The target was a VOC domain-containing protein from Actinomycetes, possibly a single domain of it. Its binding site comprised a helix and the loop that follows, against which an 85-residue minibinder placed its third and fourth helices.

Target sequence: MIGTLRAYALDCPDPVALAGFYAELVGGKIDDEDDEWVELVRDQGPTLAFQRVEGFRAPAWPTQDAPQQAHIDIGVTDIDAAQAQVLALGATLLEDWDGTKGWRVFADPAGHPFCLCAC

Starting binder: GYSNLSDFIDYAIELLYAYMDGELSAEEVIERLEEAAKDTSDRAFAAAIIMIRNFLANRAKLSDEQYRAVFDEVLKVLLERRFLQ

Predicted starting complex, target first:
Amino acid sequence: MIGTLRAYALDCPDPVALAGFYAELVGGKIDDEDDEWVELVRDQGPTLAFQRVEGFRAPAWPTQDAPQQAHIDIGVTDIDAAQAQVLALGATLLEDWDGTKGWRVFADPAGHPFCLCAC
Amino acid sequence: GYSNLSDFIDYAIELLYAYMDGELSAEEVIERLEEAAKDTSDRAFAAAIIMIRNFLANRAKLSDEQYRAVFDEVLKVLLERRFLQ
Repeated sequence: MIGTLRAYALDCPDPVALAGFYAELVGGKIDDEDDEWVELVRDQGPTLAFQRVEGFRAPAWPTQDAPQQAHIDIGVTDIDAAQAQVLALGATLLEDWDGTKGWRVFADPAGHPFCLCAC
Repeated sequence: GYSNLSDFIDYAIELLYAYMDGELSAEEVIERLEEAAKDTSDRAFAAAIIMIRNFLANRAKLSDEQYRAVFDEVLKVLLERRFLQ
């Protein structure tokens, strides 16, 4: 083991706003001392970080025109209730749910795909 | 326009109920909210309008039951912001 997983970072146009969205989803404390690199520090699990990128362009879904490189999965106990909550917080539903999958795909306010997963 | 966030939120909730009842279109809700906020630069008014615009835009992908659930969550957030005044 060479090191520890310290943080996972997302590029975005407004780091403080995106950190606020994920703080509602997964908790943690926002450290916005640097407005170019905002951290959401959590008691459990890795820090999420949000890096300001001028001219940021969101990945496409599901096309490969501007493919995502990775995405966050968020485990929830009630996926219907969680869906209503994330949509109210500024997420958008990327995929019509067909009633058969244990996960649903959304875009966060910056346009990054993420999943809610029933667990 | 409004200068008190609590009064603006009460108006916004009234407009959302009218929209849910079919009495106003999405476009009419936004037009009235923007007119009501025209004399302020308070970011809390703009944040409420952004949230409502996102809610209105989500209609097409959701069933009636799913959309009602989002509406209920939007009301909770708006009321929390109103109560903090």

All structures and effects described here were computed by a predictive model, and none was measured. Each step edited the incumbent, the best binder up to that point.

The first step changed Asn54 to Ile and Val70 to Leu. Asn54 hydrogen-bonded to the backbone of target Leu87 and lay against Gly90, while Val70 rested on target Ala84, Leu87 and Ala88. The pair was predicted to impair binding severely. The model could no longer place the binder reliably; a lost hydrogen bond or crowding at position 70 may be responsible.

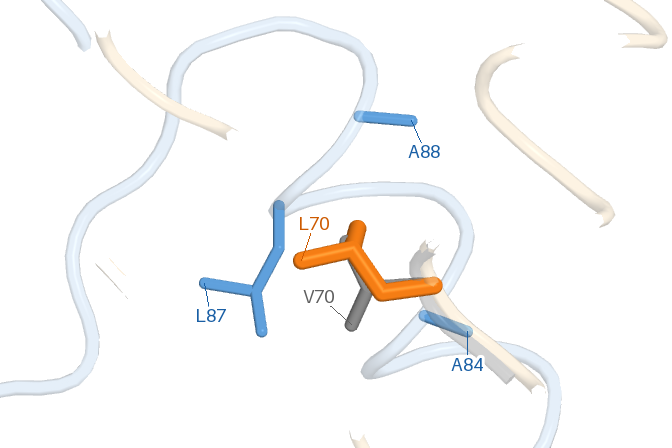
Val70 to Leu beside target Ala84, Leu87 and Ala88, with the old side chain gray, the new one orange and target residues blue. Throughout, dashed lines are the polar contacts of just the one model drawn; the text counts only contacts that most of the models share.

Step two replaced Lys61, which contacted target Leu93, with Leu, and Glu73, which contacted target Ala84 and Gln85, with Tyr. Predicted binding hardly moved, and the incumbent stayed. Leu61 touched target Leu93 and Glu95, whereas Tyr73 kept only Gln85, so gain and loss may have cancelled.

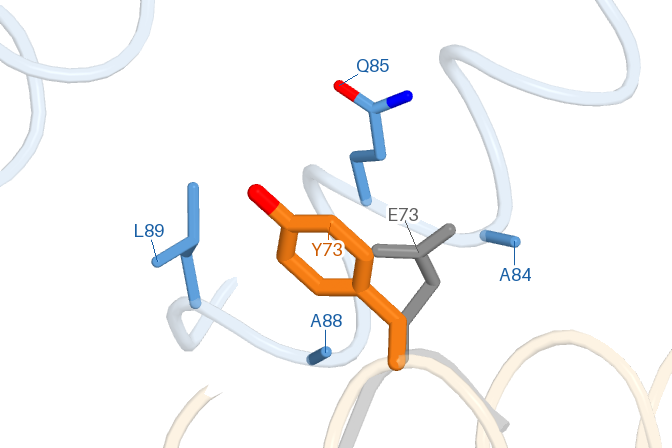
Glu73 to Tyr beside target Ala84, Gln85, Ala88 and Leu89.

Next came Leu62 to Met with Val70 to Leu, at two positions that shared target Leu87. The predicted effect was strongly negative, and no dependable complex emerged. Leu70, common to this step and the first, may be too large for the helix surface, although it was never tested alone.

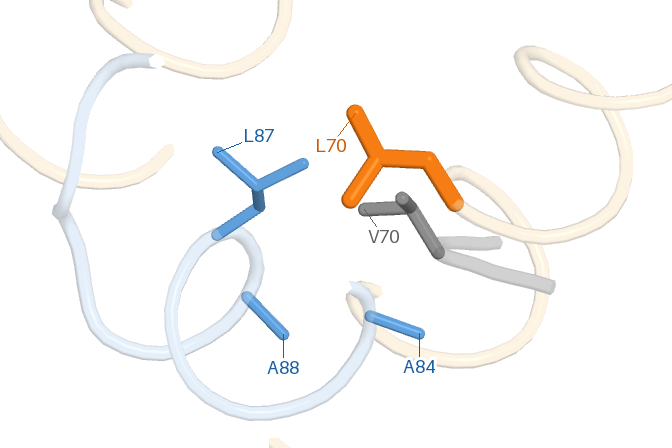
Val70 to Leu against target Ala84, Leu87 and Ala88.

Step four changed Asn58 to Ile and Lys61 to Val. Asn58 had grazed target Leu87, Ala91 and Thr92, near the lysine's contact with Leu93. By the model, this variant was less likely to bind. Ile58 settled on target Leu87 and binder Arg43 gained a salt bridge to target Asp14, but Val61 scarcely reached the loop. Branched, nonpolar side chains may suit that loop's backbone poorly.

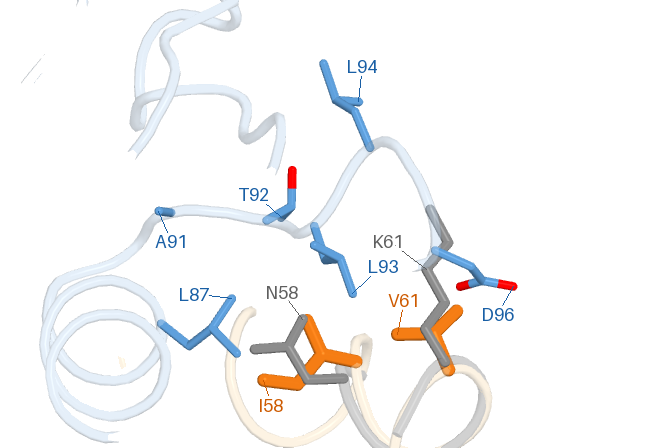
Asn58 to Ile and Lys61 to Val near target Leu87, Ala91, Thr92 and Leu93.

Step five changed only Lys61 to Asn, at the contact with target Leu93. The predicted effect was neutral. Asn61 made no lasting contact, suggesting that the lysine had contributed little.

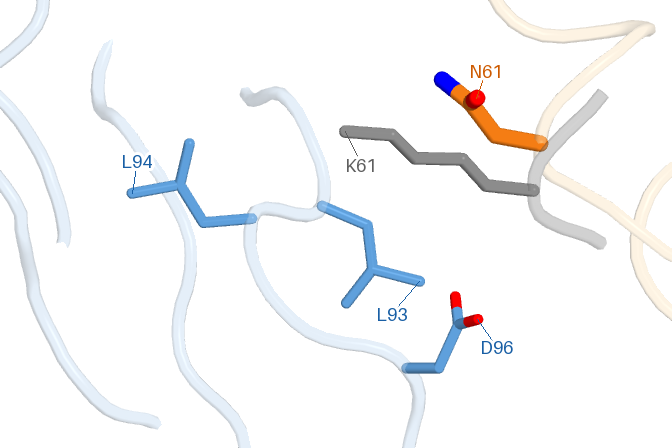
Lys61 to Asn near target Leu93, Leu94 and Asp96.

In step six, Leu62 to Ile accompanied Gln66 to Glu. Leu62 had leaned on target Leu87, and Gln66 had brushed target Gln83 and Arg104. The model found binding about equally likely, so neither edit was kept. Ile62 loosened from Leu87 and Glu66 approached the like-charged target Asp80, perhaps offset by new packing of binder Met51 on target Ala88.

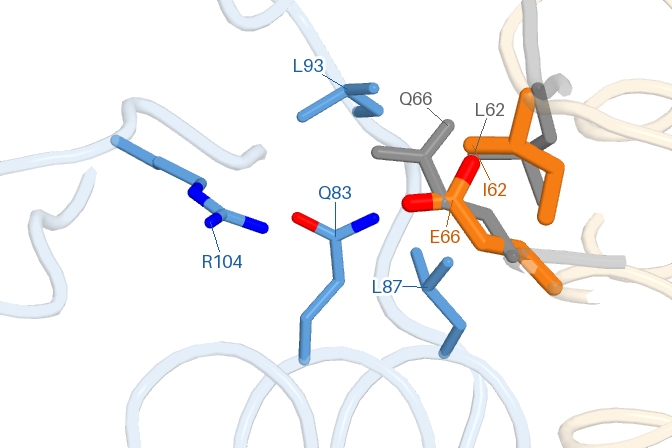
Leu62 to Ile and Gln66 to Glu with target Gln83, Leu87, Leu93 and Arg104.

Step seven changed Lys61 to Arg, over target Leu93, and Glu73 to Asn, over target Ala84 and Gln85. Together they were predicted to improve binding, and both entered the incumbent. The new residues kept the same partners, so contacts did not explain the gain, and neither edit could be credited alone.

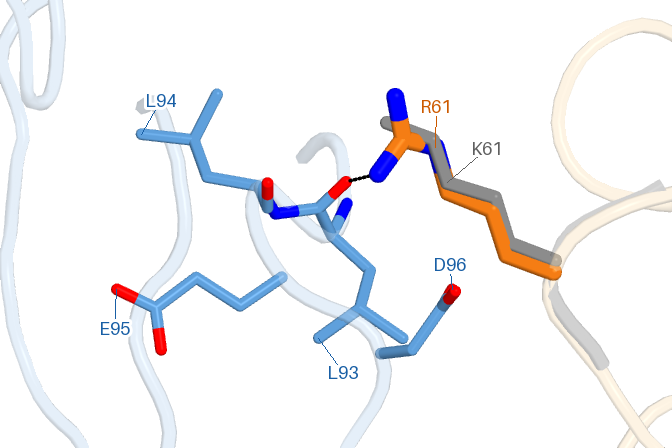
Lys61 to Arg beside target Leu93, Leu94, Glu95 and Asp96.

Met51 to Phe and Leu62 to Thr followed. Met51 had only skimmed target Ala88, while Leu62 covered target Leu87. The design became far less likely to bind, by the model. Phe51 lay on target Ala88 and Leu89, but Thr62 hardly met Leu87, and binder Asn73 shifted from target Ala84 to Ala88. The ring may have displaced the binder, or the small, polar threonine may have left Leu87 exposed.

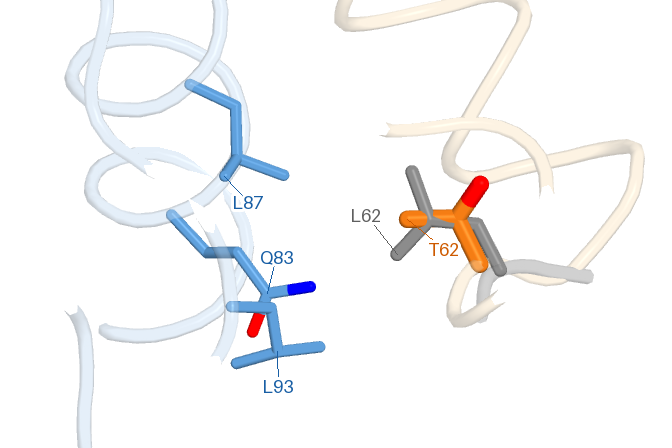
Leu62 to Thr near target Gln83, Leu87 and Leu93.

Step nine combined Leu56 to Gly with Val77 to Ile. Leu56 had no regular target partner, and Val77 just reached target Leu89. The predicted effect was positive, and both edits were carried forward. Gly56 remained off the interface, while Ile77 packed against target Ala88 and Leu89. Binder Asn54 traded hydrogen bonds to the backbone of target Leu87 and Ala91 for one to Gly90. Better hydrophobic coverage by isoleucine is plausible, though the edits were not separated.

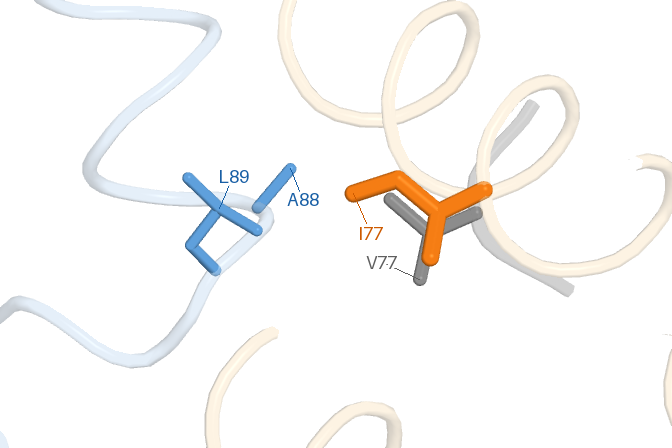
Val77 to Ile against target Ala88 and Leu89.

Step ten changed Ala57, which had no consistent target contact, to Ile. This edit was predicted to improve binding and joined the incumbent. Ile57 only grazed target Thr92, but binder Met51, Asn58 and Arg61 gained packing on target Ala88, Leu87 and Leu94, respectively. The benefit was probably indirect, through better seating of these residues.

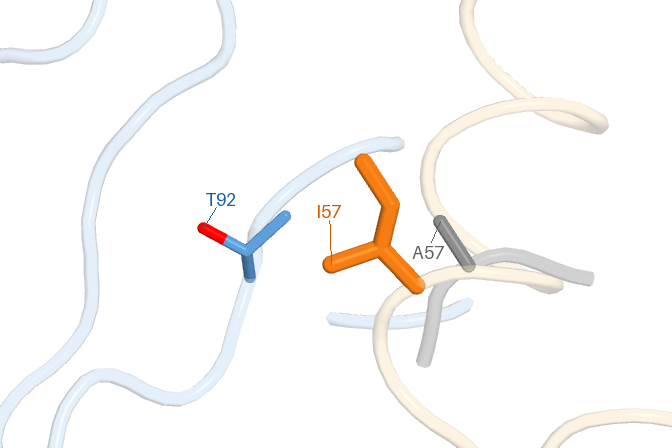
Ala57 to Ile near target Thr92.

Leu62 to Trp and Val74 to Ser then altered the residues resting on target Leu87 and Ala88, respectively. Binding was predicted to be greatly impaired, and the binder's position became uncertain. Tryptophan may have been too bulky, or serine too polar for this hydrophobic patch.

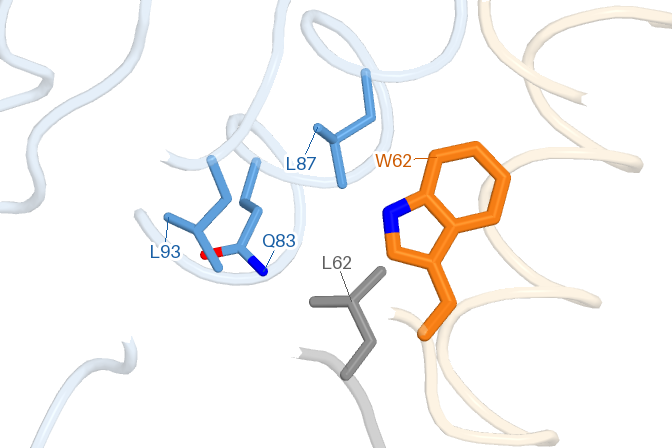
Leu62 to Trp with target Gln83, Leu87 and Leu93.

Step twelve changed Asn54 to Tyr and Arg61 to Asn. Asn54 touched target Gly90 and Thr92, hydrogen-bonding to the Gly90 backbone. Arg61 by now ran along target Leu93 to Glu95, bonded to the Leu93 and Leu94 backbone, and formed a salt bridge with Asp96. A large negative effect was predicted. Tyr54 kept the packing without the hydrogen bond, and Asn61 made only glancing contact, pointing to lost polar anchoring on the loop.

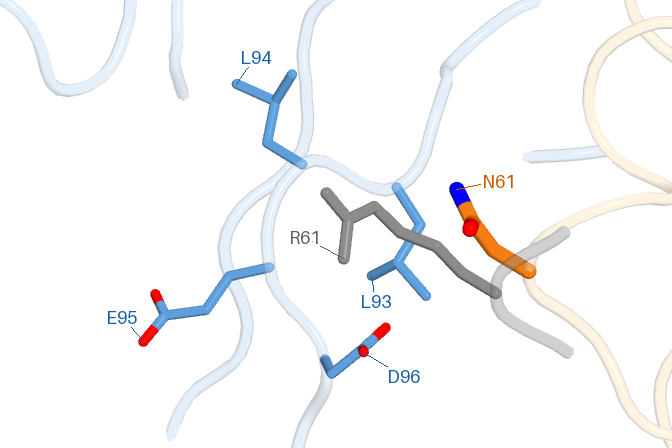
Arg61 to Asn beside target Leu93, Leu94, Glu95 and Asp96.

Step thirteen paired Gln66 to His with Asn73 to Asp. Gln66 had brushed target Gln83, and Asn73 had sat against target Gln85. The model judged binding much less likely. His66 reached target Trp97, but Asp73 retained only faint contact with the helix. A negative charge at 73 may be unfavorable, consistent with step seven, although neither step isolated it.

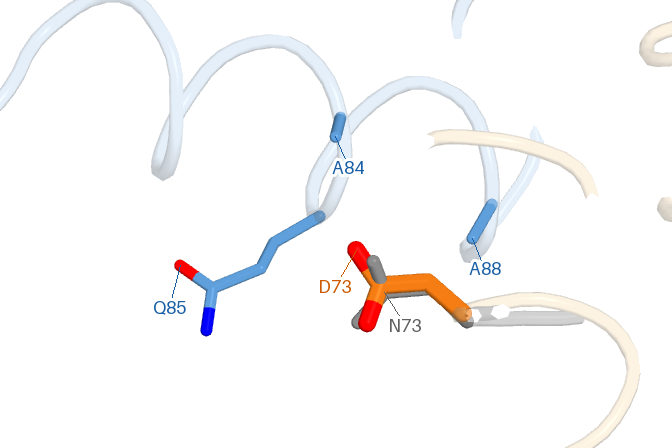
Asn73 to Asp near target Ala84, Gln85 and Ala88.

In step fourteen, Ile57 to Arg replaced a residue lightly touching target Thr92. The predicted effect was negative. Arg57 found no stable partner, and binder Asn58 and Arg61 lost their packing on target Leu87 and Leu94, supporting an indirect role for isoleucine.

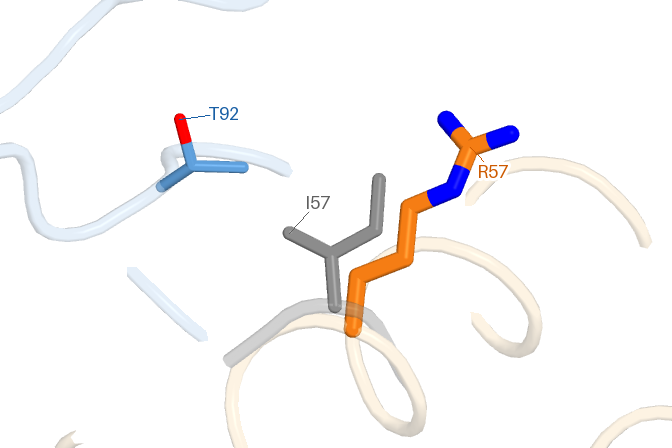
Ile57 to Arg near target Thr92.

Step fifteen tested Arg61 to Asn alone, replacing the side chain that spanned target Leu93 to Asp96. It was predicted to impair binding. Asn61 kept just a hydrogen bond to the Leu93 backbone, and binder Asn54 lost its bond to target Gly90. Asparagine had been harmless in place of lysine, probably because lysine had fewer interactions to lose.

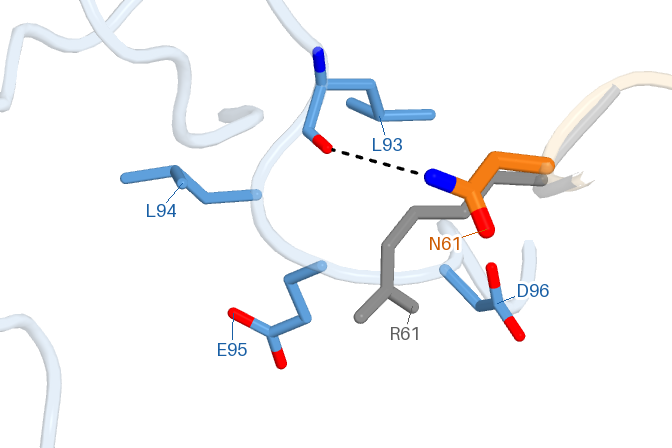
Arg61 to Asn along target Leu93 to Asp96.

Step sixteen changed Met51, now settled on target Ala88, to Tyr. The variant was less likely to bind, by the model. Tyr51 contacted target Leu89 instead, and binder Asn54 lost its packing on target Thr92. Flexible methionine may fit here better than a rigid ring, in line with step eight.

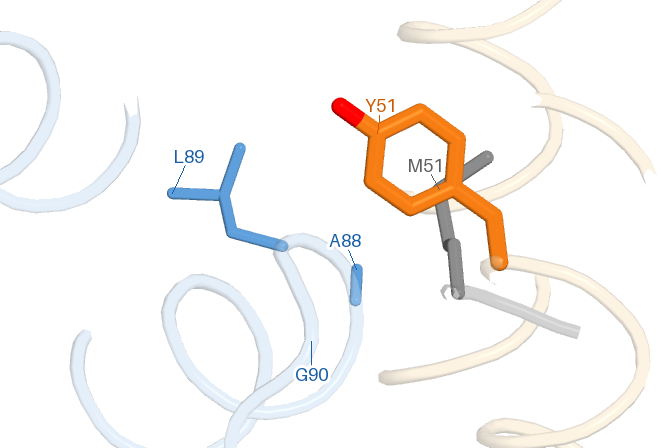
Met51 to Tyr beside target Ala88, Leu89 and Gly90.

The best design was the incumbent from step ten, carrying Leu56 to Gly, Ala57 to Ile, Lys61 to Arg, Glu73 to Asn and Val77 to Ile. Its interface was modelled with confidence, and it was predicted to be far more likely to bind than the start.

Final binder: GYSNLSDFIDYAIELLYAYMDGELSAEEVIERLEEAAKDTSDRAFAAAIIMIRNFGINRARLSDEQYRAVFDNVLKILLERRFLQ

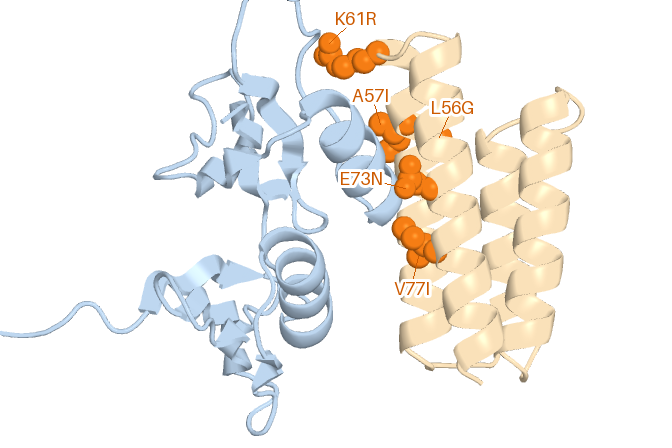
The final complex, with the target pale blue, the binder pale orange and side chains that differ from the start as orange spheres.

Against this target, the predictions favored hydrophobic packing on the helix and polar anchoring on the loop. Binder Met51, Leu62, Val70, Val74 and Ile77 covered target Ala84 and Leu87 to Leu89 with nonaromatic side chains, while neutral Asn73 met target Gln85. Binder Asn54, Asn58 and Arg61 hydrogen-bonded to the loop backbone, apparently supported by nonpolar Ile57, and Arg61 and Arg43 formed salt bridges with target Asp96 and Asp14. Single edits argued against Tyr at binder position 51, Arg at 57 and shortening Arg61 to Asn. Less certainly, because the edits came in pairs, the predictions disfavored replacing Asn54 or Asn58, enlarging Val70, placing Met, Thr or Trp at 62, and introducing Asp at 73 or Ser at 74.